Biochemist: The target is a Roadblock/LAMTOR2 domain-containing protein: MQETLDALREIPHVISVEFLDKENNNTGLSFQQLSALLNKKSRLTLIGNEGCAVFFENKSSIFLVRTEANVNLGAIDLLIDSLKKRA

The starting binder is a nanobody, numbered sequentially rather than by an antibody scheme: QVQLVESGGALVQPGGSLRLSCAASGFTVISYAMRWYRQAPGKEREWVAGIQAGTSSTSYEDSVKGRFTISRDDARNTVYLQMNSLKPEDTAVYYCAKVDVLGLLHYKLYWGQGTQVTVSS

Predicted starting complex, target first:
Amino acid sequence: MQETLDALREIPHVISVEFLDKENNNTGLSFQQLSALLNKKSRLTLIGNEGCAVFFENKSSIFLVRTEANVNLGAIDLLIDSLKKRA
Amino acid sequence: QVQLVESGGALVQPGGSLRLSCAASGFTVISYAMRWYRQAPGKEREWVAGIQAGTSSTSYEDSVKGRFTISRDDARNTVYLQMNSLKPEDTAVYYCAKVDVLGLLHYKLYWGQGTQVTVSS
């Protein structure tokens, strides 16, 4: 877990990797909304002009990766998928 | 009131080393993602290296990996870029940047004035 979070932080153009608080987060989406959008999927990726936001769930926790626009999303996807294989 | 002052740029021969400093005021560098960018004449400013808020996690552009090291000194509120094995293609104005997150998909970079690095025989 922690090793994968650290690896995500070391990807070029990643701004942060955050654990999302169930009651108070700065995303504009509730934990329930995020959980419903994820719906057992690997991740939810939002792409904007200035950057990307990647949400993923692991062991009932939701995490957010914030990035600049030029990030290698494939590298992020591979690391997140490595967590899911540990089910 | 955020200020970033880069220093340490110089003329150096290929293979040489330099250490750049970014003295920050108006905020604490450990609390924010900090980065180095560079801009060569006639080119767009490009990302070089970054250090994450609150951790020692660092990342580098492929062409500088193994040669450049970003670090942070919390007591001095200063970010450094150690540049080794310098090449002519490293010639650029180097900028320190603070990343300020404004929203889910929105951020702003605060820049210093830059410091000139010239690698020439």

Where do they meet?

Structural biologist: The site combines the target's hydrophobic Ile15, a patch around Leu46, Ala53 and Phe55, and charged Arg9, Glu10, Glu50, Arg66 and Glu68. All structures and effects here are computed by predicting and comparing complexes, not measured.

Biochemist: What does Leu105Met/His106Arg do in CDR3?

Structural biologist: Predicted affinity is essentially unchanged. Met105 keeps leucine's contacts with target Leu46, Cys52 and Ala53 and adds Ile47, Gly48 and Gly51, but contacts elsewhere disappear, perhaps offsetting that. Either residue at 106 only grazes target Glu50.

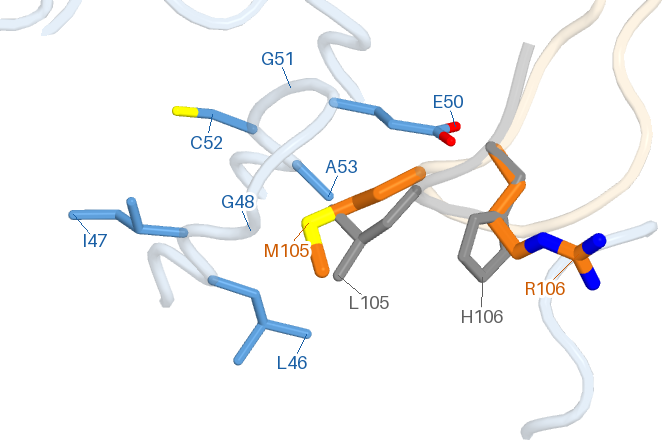
Leu105Met/His106Arg near target Leu46, Glu50 and Cys52, with old side chains gray, new ones orange and target residues blue. The close-ups each come from a single predicted structure, whose polar contacts are dashed; a bond that most other predictions lack is treated as absent in the text.

Biochemist: And Gln52Leu/Val101Ile/His106Arg?

Structural biologist: The calculation has no preference, so the starting design stays. In CDR2, Leu52 gives up glutamine's hydrogen bonds to the target backbone at Arg9 and Val14, while it and CDR3's Ile101 gain contact with target Ile15, possibly an even trade.

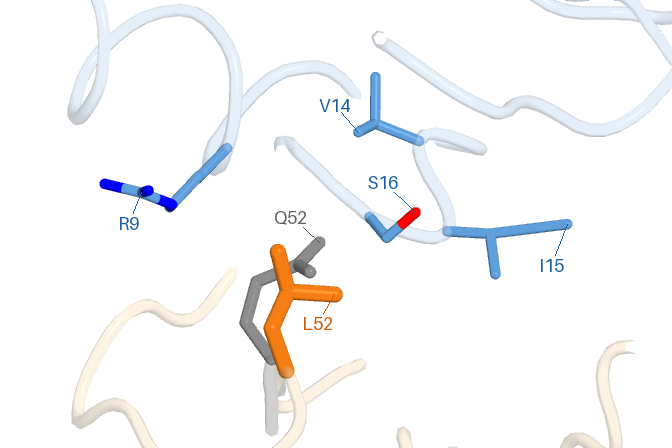
Gln52Leu beside target Arg9, Val14 and Ile15.

Biochemist: What about Arg35Tyr/His106Arg/Tyr107Lys?

Structural biologist: It is predicted to impair binding severely, and no reliable pose emerges. Losing the salt bridge from CDR1's Arg35 to target Glu68, or Tyr107's packing against target Ile15, Glu50 and Glu68, could contribute.

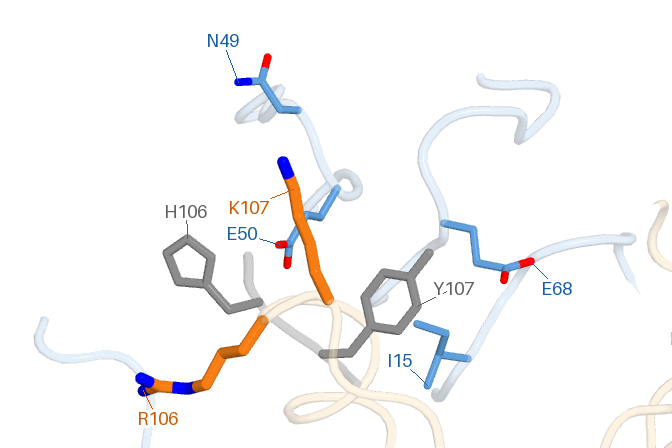
Tyr107Lys and His106Arg laid onto the earlier pose, near target Ile15, Glu50 and Glu68.

Biochemist: How does Leu105Met/Tyr107Phe/Leu109Tyr fare?

Structural biologist: It is a far better predicted binder and becomes the running best. Phe107 loses tyrosine's hydrogen bonds to target Glu50 and lies against Ile15, Arg66 and Thr67. Tyr109 hydrogen-bonds to target Glu68, which leucine hardly reaches, and Met105 again spreads across its patch. Since the earlier Met105 mutant is neutral, the aromatic pair may matter more, though neither is isolated.

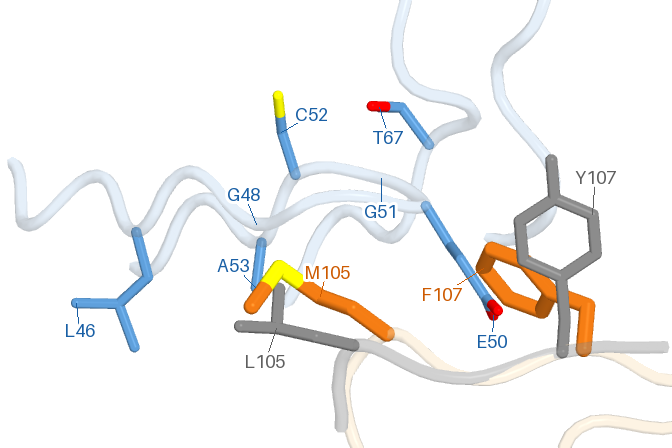
Leu105Met and Tyr107Phe with target Leu46, Glu50, Cys52 and Thr67.

Biochemist: From there, what does Ala33Trp/Gly103Gln/Tyr109Ile do?

Structural biologist: Predicted affinity is much lower, with no trustworthy pose. Isoleucine cannot reproduce Tyr109's hydrogen bond. Tryptophan might crowd target Ile15, which CDR1's Ala33 just brushes, and glutamine might disturb CDR3 where Gly103's backbone bonds to target Arg66.

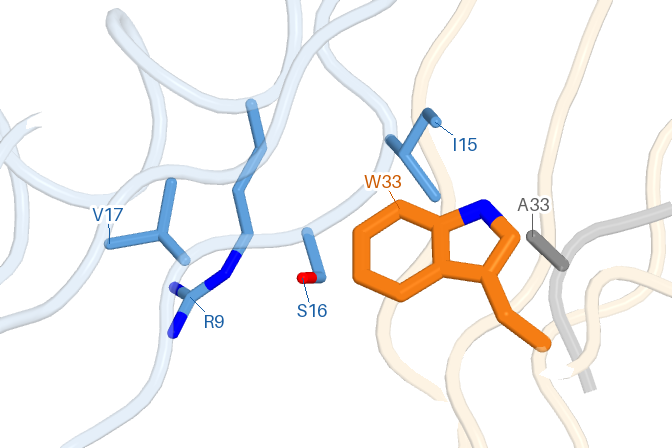
Ala33Trp near target Arg9, Ile15 and Ser16.

Biochemist: And Ser57Thr/Ser59Ala/Gly103Asp?

Structural biologist: This mutant is disfavored by the calculation. CDR2 positions 57 and 59 still touch target Arg9 and Glu10, respectively, but Asp103 loses the backbone bond to target Arg66, and Gln52 its bond to target Arg9. Glycine's flexibility may matter more than a complementary charge.

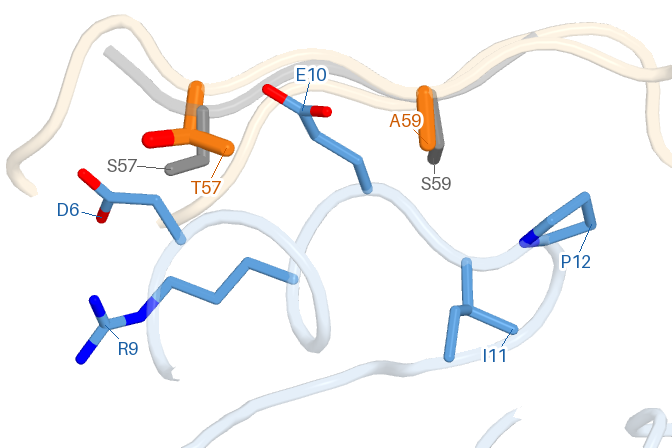
Ser57Thr and Ser59Ala beside target Arg9 and Glu10.

Biochemist: What happens with Arg35Asn/Met105Trp?

Structural biologist: It is predicted to destabilize the complex greatly, leaving the binder's placement uncertain. Asparagine cannot form Arg35's salt bridge, and rigid tryptophan may not fit where methionine follows the surface around target Gly48 and Gly51.

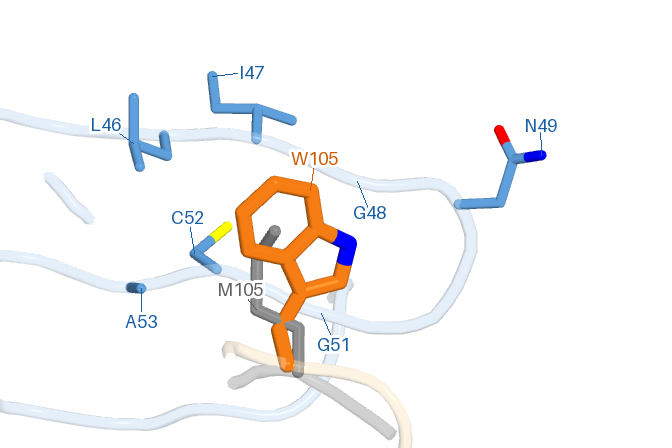
Met105Trp among target Leu46, Gly48, Gly51 and Ala53.

Biochemist: And with Val101Gln/Tyr109Asn?

Structural biologist: That gives a much poorer predicted binder. Gln101 still touches target Arg66, but Gly103 and Phe107 lose their contacts with it. Asn109 has no lasting target contact, probably being too short to replace tyrosine's bond to Glu68.

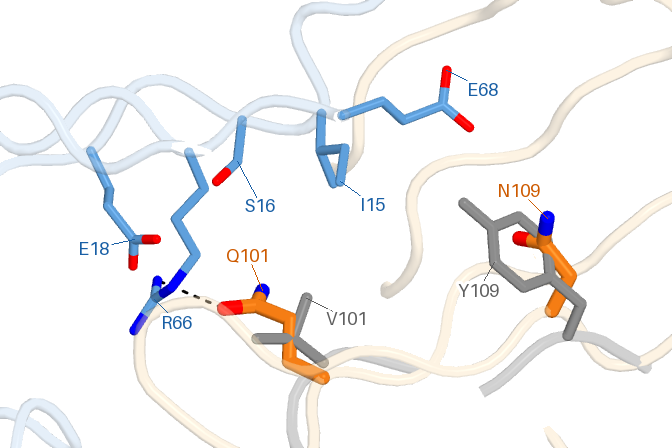
Val101Gln/Tyr109Asn with target Ile15, Arg66 and Glu68.

Biochemist: How about Ser57Gly/Ser59Met/Gly103Val?

Structural biologist: Predicted affinity is lower. Gly57 scarcely reaches target Arg9, while Met59 adds target Ile11 and Pro12. Val103 trades the bond to target Arg66 for contact with Thr27, and its neighbors bond to target Asn26. Arg35's salt bridge also goes, suggesting a costly rearrangement.

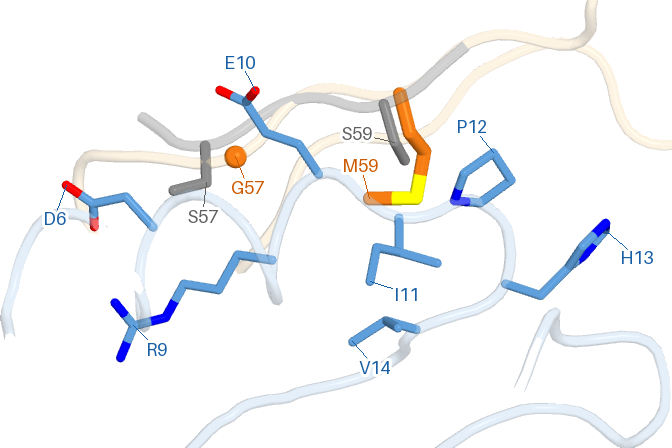
Ser57Gly and Ser59Met near target Arg9, Glu10 and Pro12.

Biochemist: What does Arg35His/Thr55Phe do?

Structural biologist: Predicted binding stays about level. His35 loses the salt bridge, CDR2's Phe55 rests on target Arg9 as threonine does, and His106 gains a hydrogen bond to target Glu50. The salt bridge therefore seems dispensable in this setting.

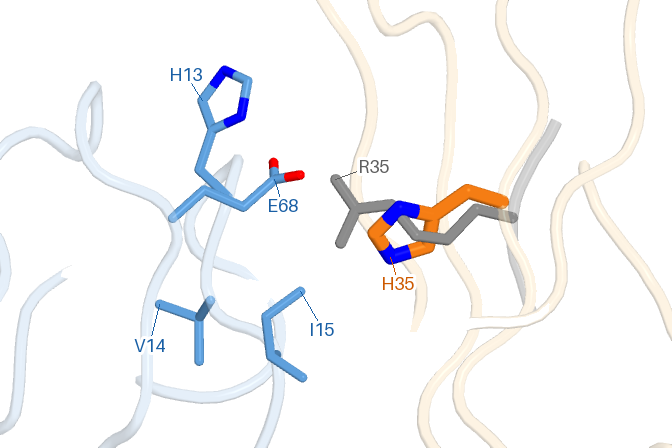
Arg35His beside target Ile15 and Glu68.

Biochemist: And Arg35Leu/Gly103Asp?

Structural biologist: The pair is predicted to impair binding. Leu35 loses the salt bridge and only skims target Ile15 and Glu68. As in the other Asp103 mutant, the hydrogen bonds from 103 to target Arg66 and from 52 to target Arg9 vanish, which casts suspicion on aspartate.

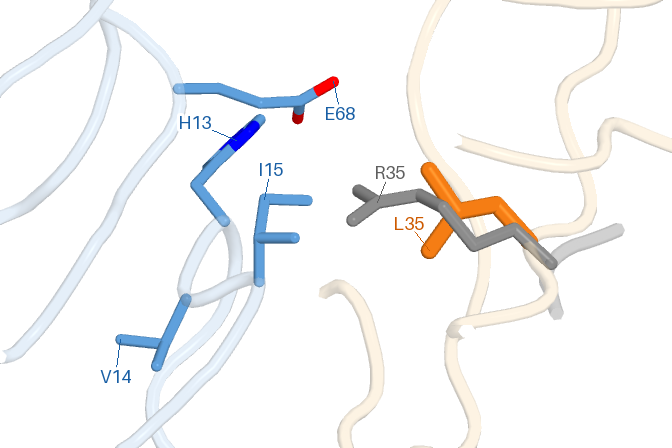
Arg35Leu near target Val14, Ile15 and Glu68.

Biochemist: What about Ala33Val/Val101Ile?

Structural biologist: There is no clear change in predicted affinity. Both larger side chains gain packing against target Ile15, but Arg35 loses it, so contact may simply be redistributed.

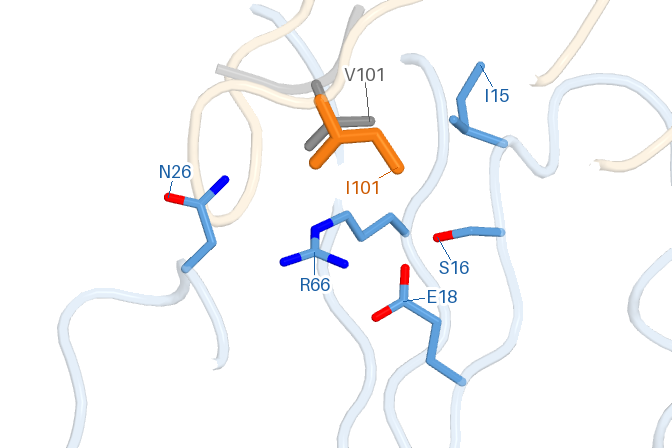
Val101Ile with target Ile15 and Arg66.

Biochemist: How does Gln52Leu/Val101Ile do on this background?

Structural biologist: It is predicted to improve binding and becomes the running best. Leu52 exchanges glutamine's hydrogen bonds for packing across target Arg9, Val14 and Ile15. Ile101 adds target Ile15 while keeping Arg66, and His106 bonds to target Glu50. Covering hydrophobic surface plausibly helps. The same pair is neutral on the starting design alongside His106Arg, so context appears to matter.

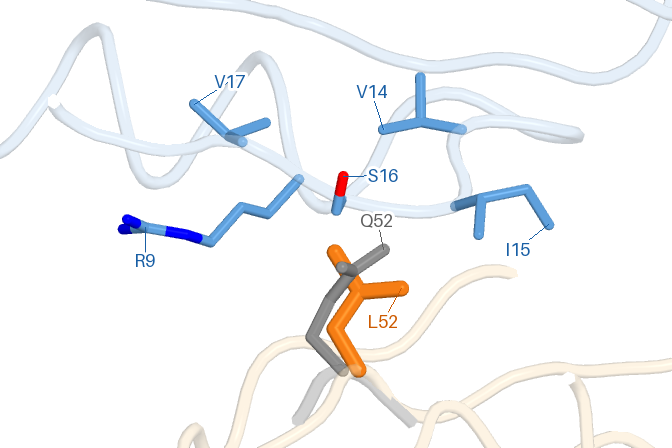
Gln52Leu against target Arg9, Val14 and Ile15.

Biochemist: And Ala33Val/His106Arg?

Structural biologist: The calculation rates it about equal, so neither substitution is kept. Val33 gains packing on target Ile15, but Arg106 loses histidine's bond to target Glu50, and binder residues 35, 52 and 55 shed contacts.

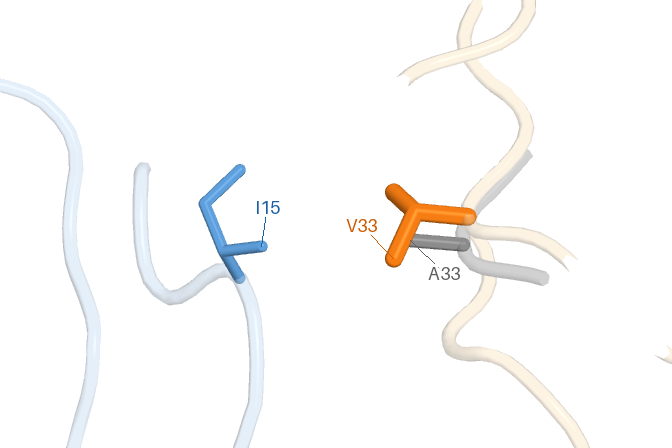
Ala33Val beside target Ile15.

Biochemist: What happens with Leu52Lys/Met105Gln?

Structural biologist: It is strongly disfavored by the calculation, with no dependable pose. Lysine would bring positive charge near target Arg9, and glutamine a polar amide onto the Leu46 patch. Either could be costly.

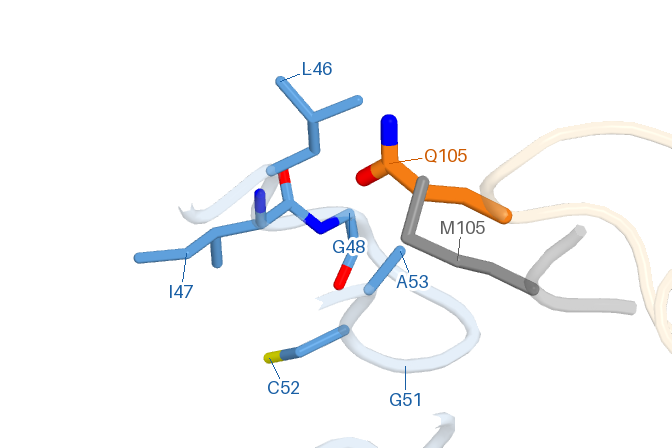
Met105Gln near target Leu46, Cys52 and Ala53.

Biochemist: And with Ser59His/Ile101Asn/Leu104Trp?

Structural biologist: Predicted affinity falls sharply, and the pose is unresolved. In the running best, CDR3's Leu104 nestles among target Thr27, Ala53, Phe55 and Leu64, where tryptophan may be too large. Asn101 would also put a polar group against target Ile15.

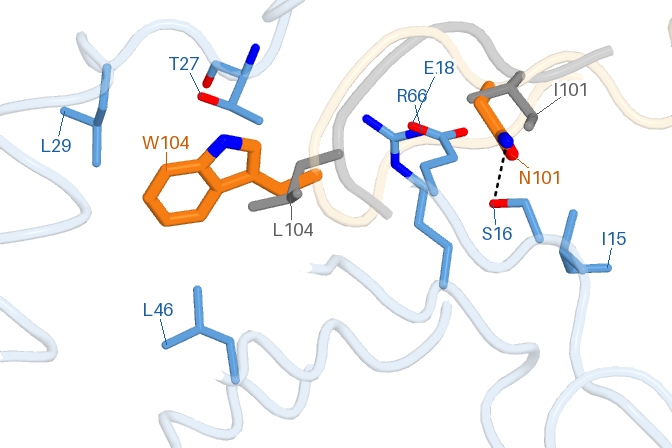
Leu104Trp and Ile101Asn with target Ile15, Thr27 and Arg66.

Biochemist: What about Ser59Leu/Ile101Leu?

Structural biologist: This is predicted to destabilize the complex severely. No convincing pose emerges, and the previous contacts, Ser59 with target Glu10 and Ile101 with target Ile15 and Arg66, do not explain so large an effect.

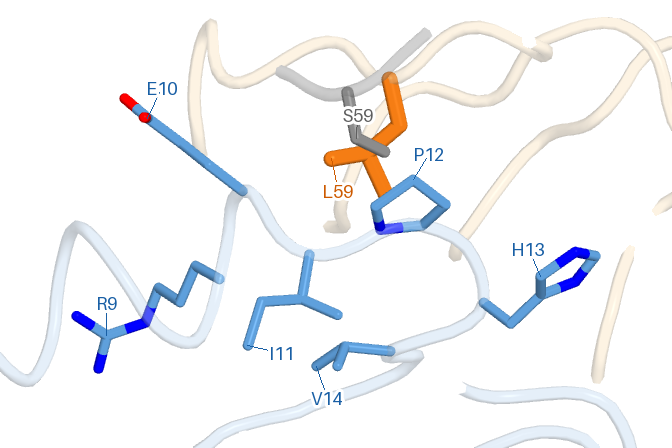
Ser59Leu near target Glu10, Ile11 and Pro12.

Biochemist: Which design comes out best overall?

Structural biologist: The one carrying Gln52Leu/Val101Ile/Leu105Met/Tyr107Phe/Leu109Tyr. It is a far better predicted binder than the start, though its interface is modelled with only moderate confidence.

Its sequence is: QVQLVESGGALVQPGGSLRLSCAASGFTVISYAMRWYRQAPGKEREWVAGILAGTSSTSYEDSVKGRFTISRDDARNTVYLQMNSLKPEDTAVYYCAKVDILGLMHFKYYWGQGTQVTVSS

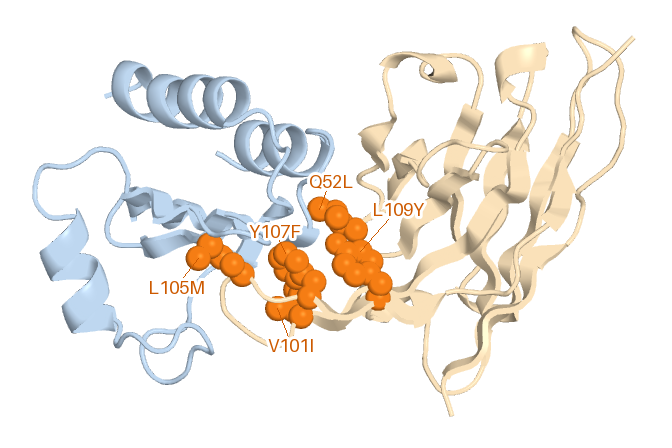
The final complex, with the target pale blue, the binder pale orange and side chains that differ from the start as orange spheres.

Biochemist: So what does this target want from a binder?

Structural biologist: The predictions favor hydrophobic cover for target Ile15, supplied by Leu52, Ile101 and Phe107, and medium-sized nonpolar side chains, Leu104 and Met105, on the patch around target Ala53. Around these they favor polar anchors: Gly103's backbone bonding to target Arg66, and Tyr109 reaching target Glu68 alongside Arg35 and framework Tyr37.

They argue against replacing Gly103, shortening Tyr109, putting tryptophan at 33, 104 or 105, or introducing lysine at 52 or polar side chains at 101 or 105. Even Ile101Leu deserves caution. Because every mutant combines substitutions, these preferences for individual positions remain inferences.